Engineer: The target is an archaeal DUF2226 domain-containing protein.

Target sequence: MGEKPIIDKRFNENIDIDKRVKEGSILARIYIEVQGNDKEAAKKALESTIFGNLLEERYIDLLSVRFFDIRKDKTGDFFSGVAEIKLLSRDFRWFVSIVMRYGPSAIEIIKPHNVNLSLDEMHSILADVSEISQSYASQIMALLKDDERRMLYQRIIGKANKNLI

Starting minibinder sequence: SRRRKREIRRLRADLGFLLAKLASGGMSLDDIREAAVRLLREAVKEFVETDDERESAALIPIIFKIVNLLEAVKERQ

Here is the predicted structure of the unmutated complex.
Amino acid sequence: MGEKPIIDKRFNENIDIDKRVKEGSILARIYIEVQGNDKEAAKKALESTIFGNLLEERYIDLLSVRFFDIRKDKTGDFFSGVAEIKLLSRDFRWFVSIVMRYGPSAIEIIKPHNVNLSLDEMHSILADVSEISQSYASQIMALLKDDERRMLYQRIIGKANKNLI
Amino acid sequence: SRRRKREIRRLRADLGFLLAKLASGGMSLDDIREAAVRLLREAVKEFVETDDERESAALIPIIFKIVNLLEAVKERQ
Repeated sequence: MGEKPIIDKRFNENIDIDKRVKEGSILARIYIEVQGNDKEAAKKALESTIFGNLLEERYIDLLSVRFFDIRKDKTGDFFSGVAEIKLLSRDFRWFVSIVMRYGPSAIEIIKPHNVNLSLDEMHSILADVSEISQSYASQIMALLKDDERRMLYQRIIGKANKNLI
Repeated sequence: SRRRKREIRRLRADLGFLLAKLASGGMSLDDIREAAVRLLREAVKEFVETDDERESAALIPIIFKIVNLLEAVKERQ
């Protein structure tokens, strides 16, 4: 936690953050965990995800990336590390999409402290969540064998049915 | 259970290994895809079998990230 990062890069230093937040943008810090059996390869995978994918997102401006040394955990032979990413998202709607697609382990919204959403914006966010979720479900089901799909479906329904009594 | 918590940690580490191989080019795209499909099936099996809400919550992001890996492989082909 207090150690110096092995990657410490800054981006978009000329952006007027306070102005962007007043216009509806979200200033946030997200954390992405990396685990693996090989320190150097895990570092490269994280770099590719952040610098190859996240950096190129259309409605996101990266501000900083800090990656700390990957350390072996005490419970096994696996290595674990955390990347801290500070970014500016165009609006709350796009930030929800980023969170769903990149799966950060922790999220901190720095500004604003309040967000006002119109009815249309609420509908749009929920439609995005539904679309992204359905896309993941469709891709998962397409990759399973018939018995695996049935067991997954029954697991979902079985848990719901236990709660109805 | 202790067995399933160990398995969840293994799934995370194996996912990290495949992500690293994709980034480094140290493994063919077809081999990465095949390994990722096997890993997905293993993760789904653990998800189907557990009654523990914490284990379920831990497995969902792993499953989603395996799907993301498969899309990344597809894009490079």

Analyst: None of these binders has been made or tested; all structures and binding effects are predictions.

Engineer: In the first trial, is predicted binding lower or higher after the binder replacements R9Y and S56W?

Analyst: Lower. Y9 keeps the arginine's contact with target F78 and adds target Q35. On the binder's third helix, W56 lies against target K159, giving up the serine's hydrogen bond to target R155. Binder F47 also loses hold of R155, while binder D51 forms a salt bridge with it. The bulky tryptophan may disturb this patch, but neither replacement is isolated.

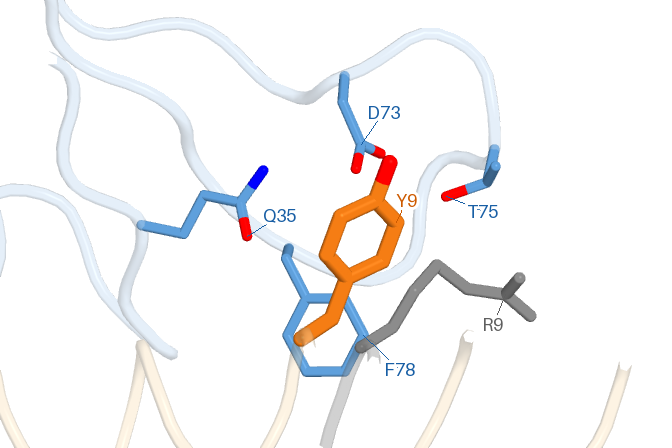
R9Y beside target Q35, D73, T75 and F78, with the old side chain gray, the new one orange and target residues blue. These views use one predicted model apiece and draw its polar contacts as dashes; some don't hold up in repeat predictions, and the text doesn't count them.

Engineer: How is binding affected by P61Q?

Analyst: It isn't, really, in the prediction. Neither proline nor glutamine at this third-helix position makes lasting contact with the target. The parent sequence, meaning the best design so far, stays as it is.

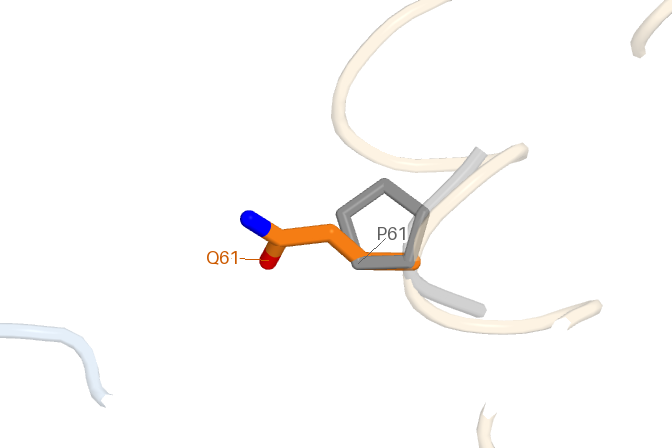
P61Q, with no target residue near enough to draw.

Engineer: Tell me whether A13G leaves the binder binding better or worse than the parent sequence.

Analyst: Worse, as modelled. A13, on the first helix, rests against target G36 and F78, whereas glycine only grazes target Q35 and F78. Binder R9 loses F78 too, although binder L40 gains target I140. The alanine methyl probably fills a small space, and glycine also tends to destabilize helices.

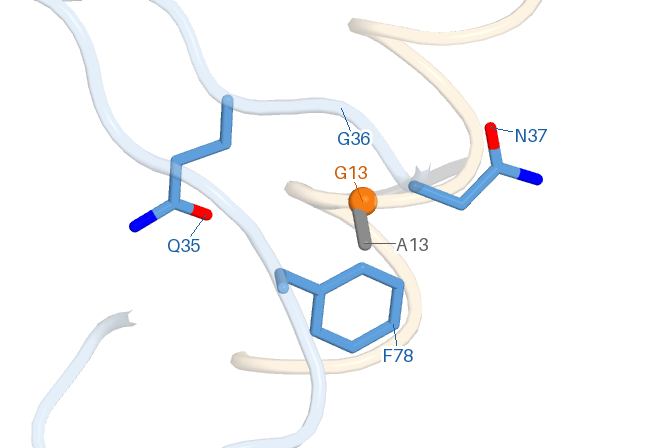
A13G with target Q35, G36, N37 and F78.

Engineer: How does L19W with I63F look for binding?

Analyst: Poor; predicted binding deteriorates. Leucine on the first helix sits against target A45, which the larger tryptophan hardly reaches. On the third helix, F63 keeps the isoleucine's contact with target I140, and binder L40 joins it there. The rings may fit less well than the branched chains, though either could be responsible.

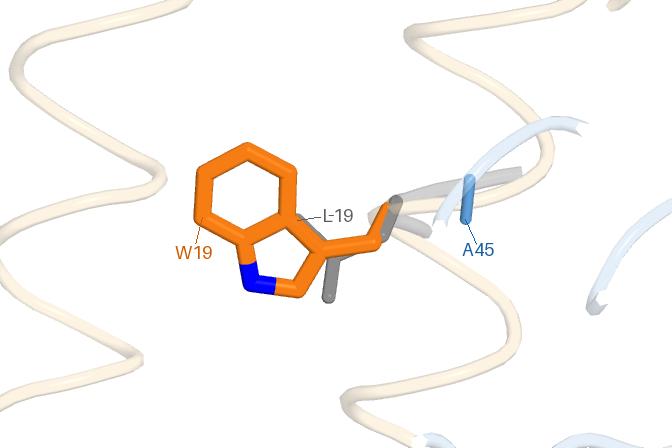
L19W with target A45.

Engineer: What would you expect if R9A were applied?

Analyst: Expect roughly unchanged binding. Alanine still touches target F78, so the arginine's length and charge seem dispensable in this parent sequence.

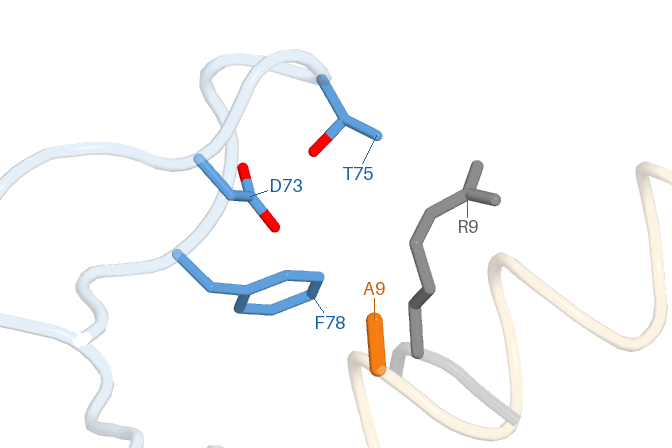
R9A with target D73, T75 and F78.

Engineer: Is predicted binding lower or higher after R41Y?

Analyst: Much lower, and the variant cannot be placed reliably on the target. R41, on the binder's second helix, forms a salt bridge with target E148, hydrogen-bonds to the backbone of target L143, and lies along target K145 and E148. Tyrosine lacks the charge and flexibility for that arrangement. The arginine appears to be an anchor, despite the nearby positive charge of K145.

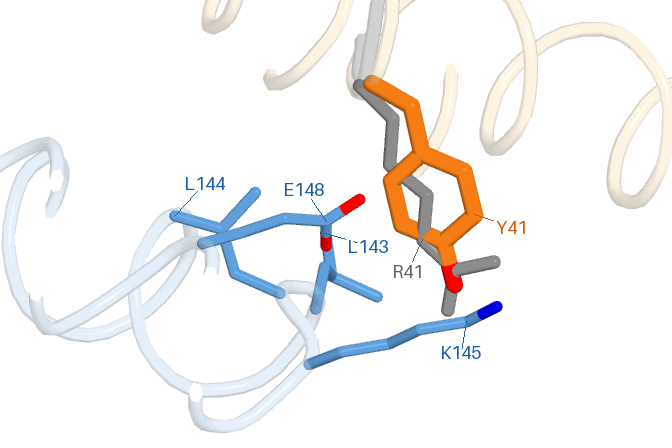
R41Y laid onto the earlier design's pose, with target L143, L144, K145 and E148.

Engineer: How is binding affected by R12E together with E71N?

Analyst: Hardly at all, by the prediction. E12 lies against target Q35 as arginine does, despite the reversed charge. On the third helix, N71 hydrogen-bonds to target Q139, where glutamate simply rests against it. Both partners are neutral and polar, which may explain the tolerance. The pair is not kept.

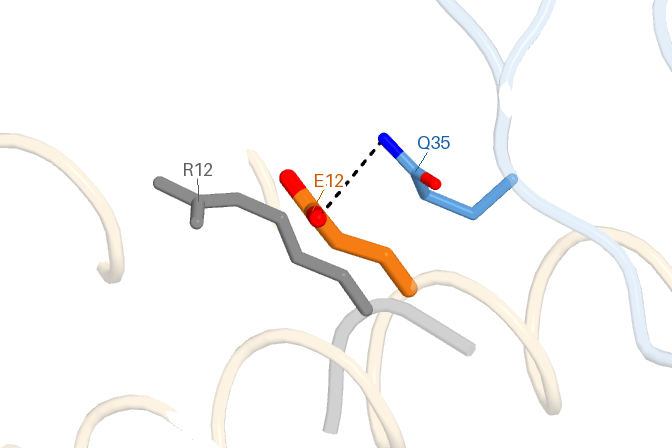
R12E with target Q35.

Engineer: Tell me whether R12I with A23G leaves binding better or worse.

Analyst: Predicted to be worse. I12 still contacts target Q35, and first-helix position 23 only brushes target S48 with either residue. Binder A13 loses target G36, while binder F64 gains target I140. Both replacements favor helices less than the originals, so the first helix may suffer, but the contacts do not settle the cause.

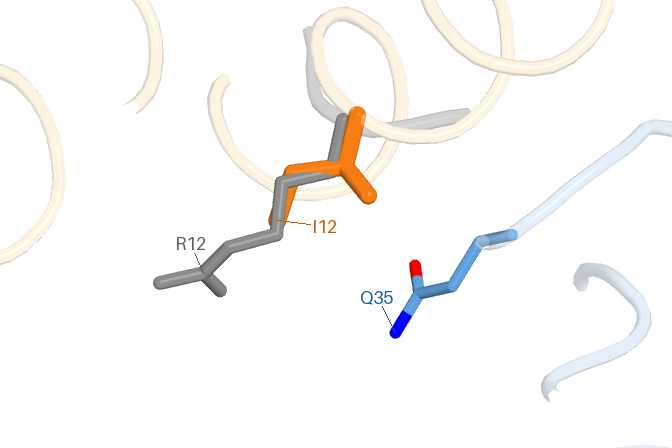
R12I with target Q35.

Engineer: How does L19F with L70M look?

Analyst: Poor; modelled binding weakens. F19 keeps target A45, and M70 on the third helix settles against target L143, which leucine scarcely reaches. Binder L40 gains target L144 and binder E53 forms a salt bridge with target K159, while binder N68 loses its packing against target Y136. These mostly added contacts do not explain the decline. Both aromatics at position 19 appear in weaker designs, though always with another replacement.

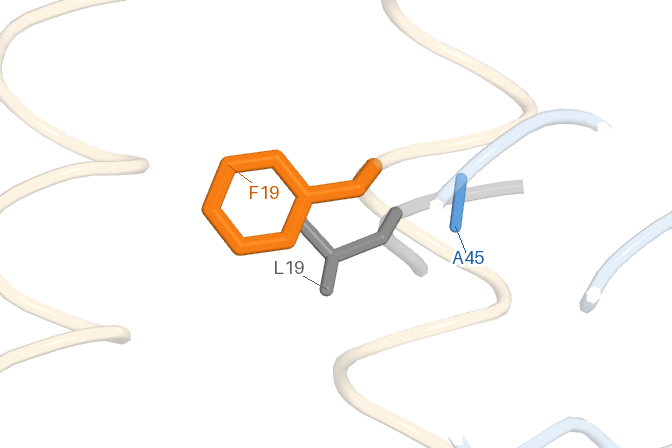
L19F with target A45.

Engineer: What would you expect from R76A?

Analyst: Expect about the same binding. This position near the binder's C-terminus has no persistent target contact before or after, so there seems little to lose.

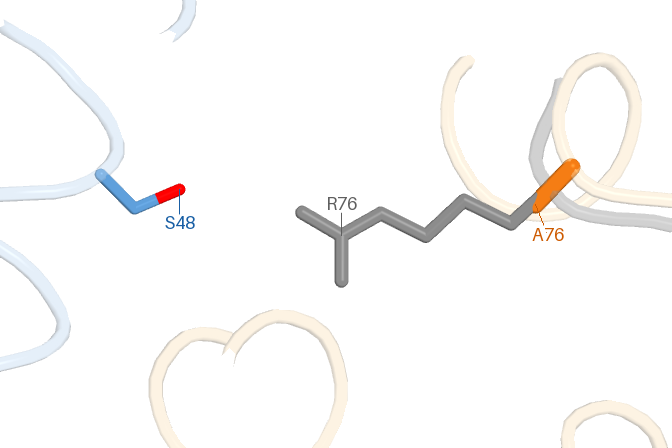
R76A with target S48.

Engineer: Is predicted binding lower or higher after F47R and V67H?

Analyst: Far lower, with no dependable bound arrangement. F47, on the second helix, presses against target L152 and R155, and its backbone hydrogen-bonds to R155. V67, on the third, nestles against target Y136, Q139 and I140. Arginine would bring positive charge beside R155, and histidine a larger, polar ring into a mostly hydrophobic contact. Either or both could be the cause.

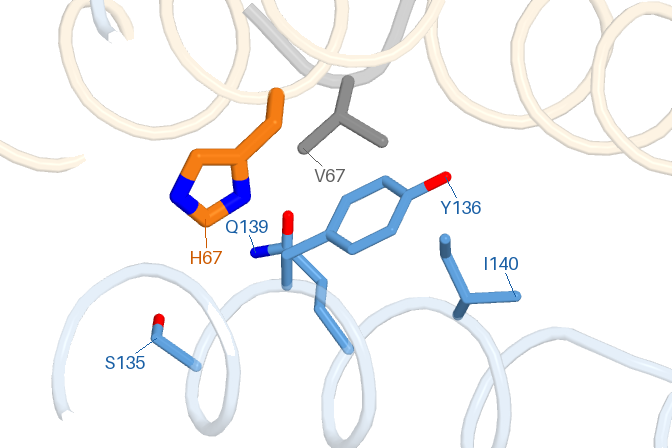
V67H with target S135, Y136, Q139 and I140.

Engineer: How is binding affected by T50E?

Analyst: It isn't noticeably, as computed. This binder loop residue hydrogen-bonds to target R155 through its backbone, which glutamate does equally well. The new negative charge forms no salt bridge.

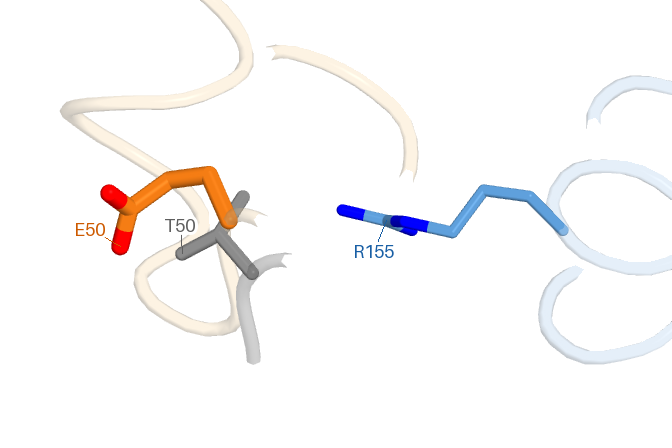
T50E with target R155.

Engineer: Tell me whether R12Q with S56A leaves binding better or worse than the parent sequence.

Analyst: Better, the prediction says, and this becomes the parent sequence. Q12 stays against target Q35 and adds a hydrogen bond, as paired amides can. A56 gives up the serine's hydrogen bond and only skims target R155, so that bond seems dispensable. Alanine is small and favors helices, which may help, but the gain belongs to the pair.

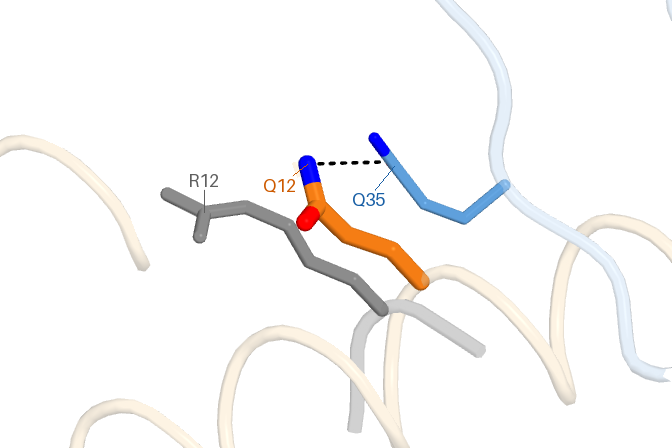
R12Q with target Q35.

Engineer: How does A20S look for binding?

Analyst: Unremarkable, with predicted binding unchanged. Serine on the first helix meets target A41 and K44 just as alanine does, probably because the two are so close in size. It is not kept.

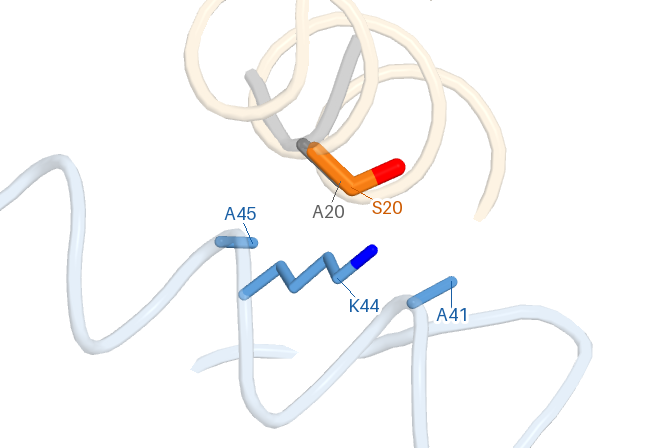
A20S with target A41, K44 and A45.

Engineer: What would you expect from R10Y with E53M?

Analyst: Expect weaker binding, likely. Y10 keeps the arginine's contact with target F78. On the third helix, M53 loses the glutamate's faint contact with target K159. Removing a negative charge near that lysine could cost some attraction, but the contact changes are too small for a firm explanation.

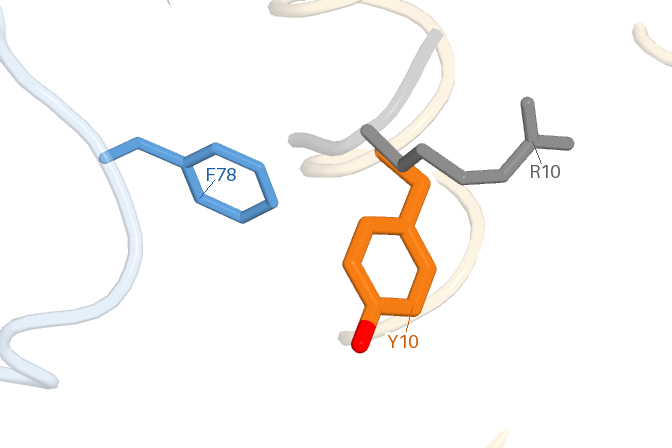
R10Y with target F78.

Engineer: Is predicted binding lower or higher after G16T?

Analyst: Higher. Glycine on the first helix only grazes target Q35, A41 and A45. Threonine fits against target V34, Q35, G36, A42 and A45 and hydrogen-bonds to the backbone of Q35, while binder A23 gains target K44. It appears to fill a gap between a target strand and helix, offering a methyl for packing and a hydroxyl for bonding. G16T joins the parent sequence.

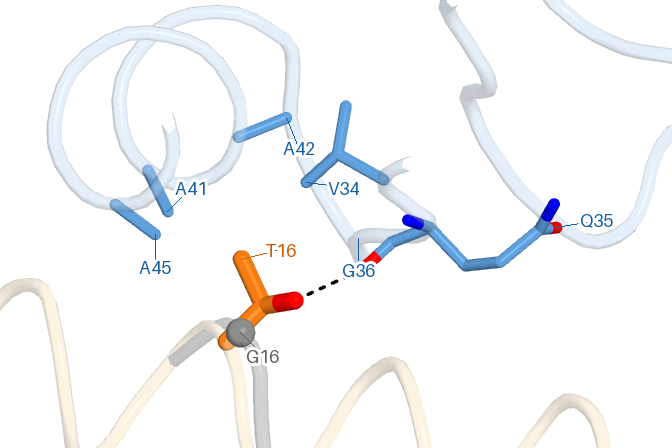
G16T with target V34, Q35, G36, A41, A42 and A45.

Engineer: How is binding affected by E71N alone?

Analyst: Essentially not at all, in the model. Asparagine again trades packing against target Q139 for a hydrogen bond. That bond may do little more than replace bonds to water, and E71 stays.

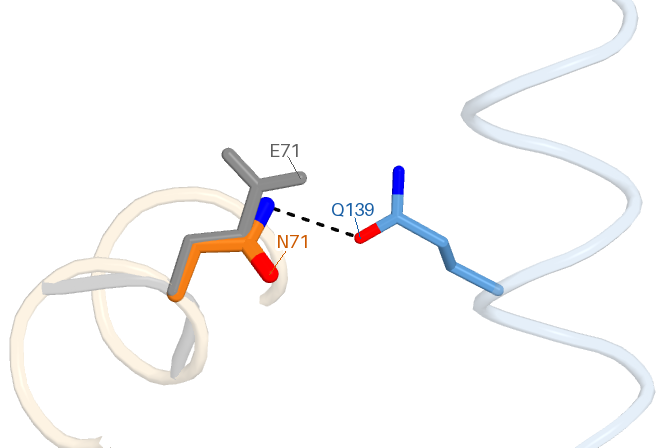
E71N with target Q139.

Engineer: Tell me whether S28P with A72D leaves binding better or worse.

Analyst: Neither; predicted binding looks about equal. Binder loop position 28 makes no sustained target contact with either residue. On the third helix, A72 has none either, and aspartate only brushes target N53. Both seem too peripheral to matter, and neither is kept.

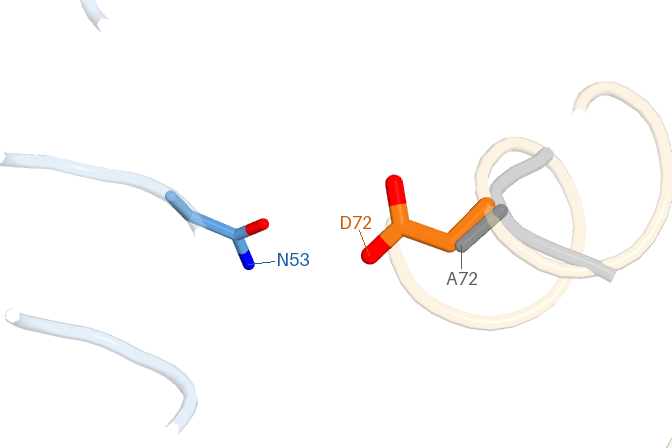
A72D with target N53.

Engineer: Which design is best overall?

Analyst: The one carrying R12Q, G16T and S56A. Its predicted binding is far better than the starting design's, and its interface is modelled with confidence.

Final sequence: SRRRKREIRRLQADLTFLLAKLASGGMSLDDIREAAVRLLREAVKEFVETDDEREAAALIPIIFKIVNLLEAVKERQ

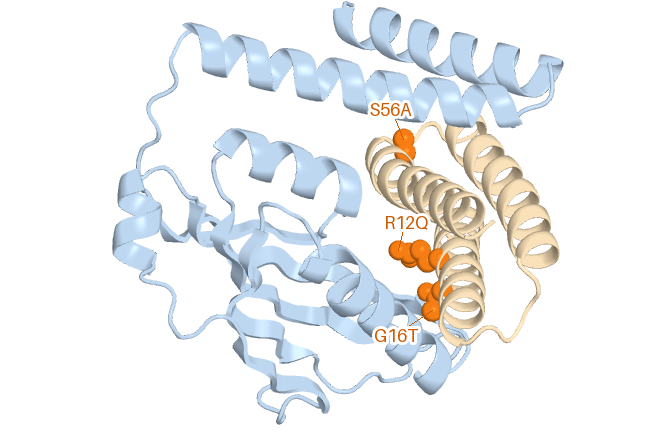
The whole final complex, with the target pale blue, the binder pale orange and side chains that differ from the start as orange spheres.

Engineer: What does this target want from a binder?

Analyst: Along the binder's first helix, the predictions favor compact side chains: A13 against target G36 and F78, alanine or serine at 20, and T16 filling the gap by target Q35 and A45, the only gain traced to a single replacement. They also favor Q12 and A56 as a pair, with leucine retained at 19.

On the second helix, they favor R41 pairing with target E148 and the backbone of target L143. Hydrophobic binder residues L40, V44, F47 and V48 cover the target's surface from I140 to L152, and backbone groups around the following loop hold target R155. On the third helix, binder I63, F64 and V67 form a hydrophobic face against target Y136 and I140, with binder N68 hydrogen-bonding to Y136 and the backbone of target R101. Many of these positions were never varied, so their role is inferred from contacts.

The predictions argue against glycine at binder position 13, tyrosine at 41, and charged or polar residues at 47 and 67 together. Aromatics introduced at 9, 10, 19, 56 or 63 also merit caution, although each appears only in a paired trial. The replacements tried at binder positions 28, 50, 61, 71, 72 and 76 make little predicted difference.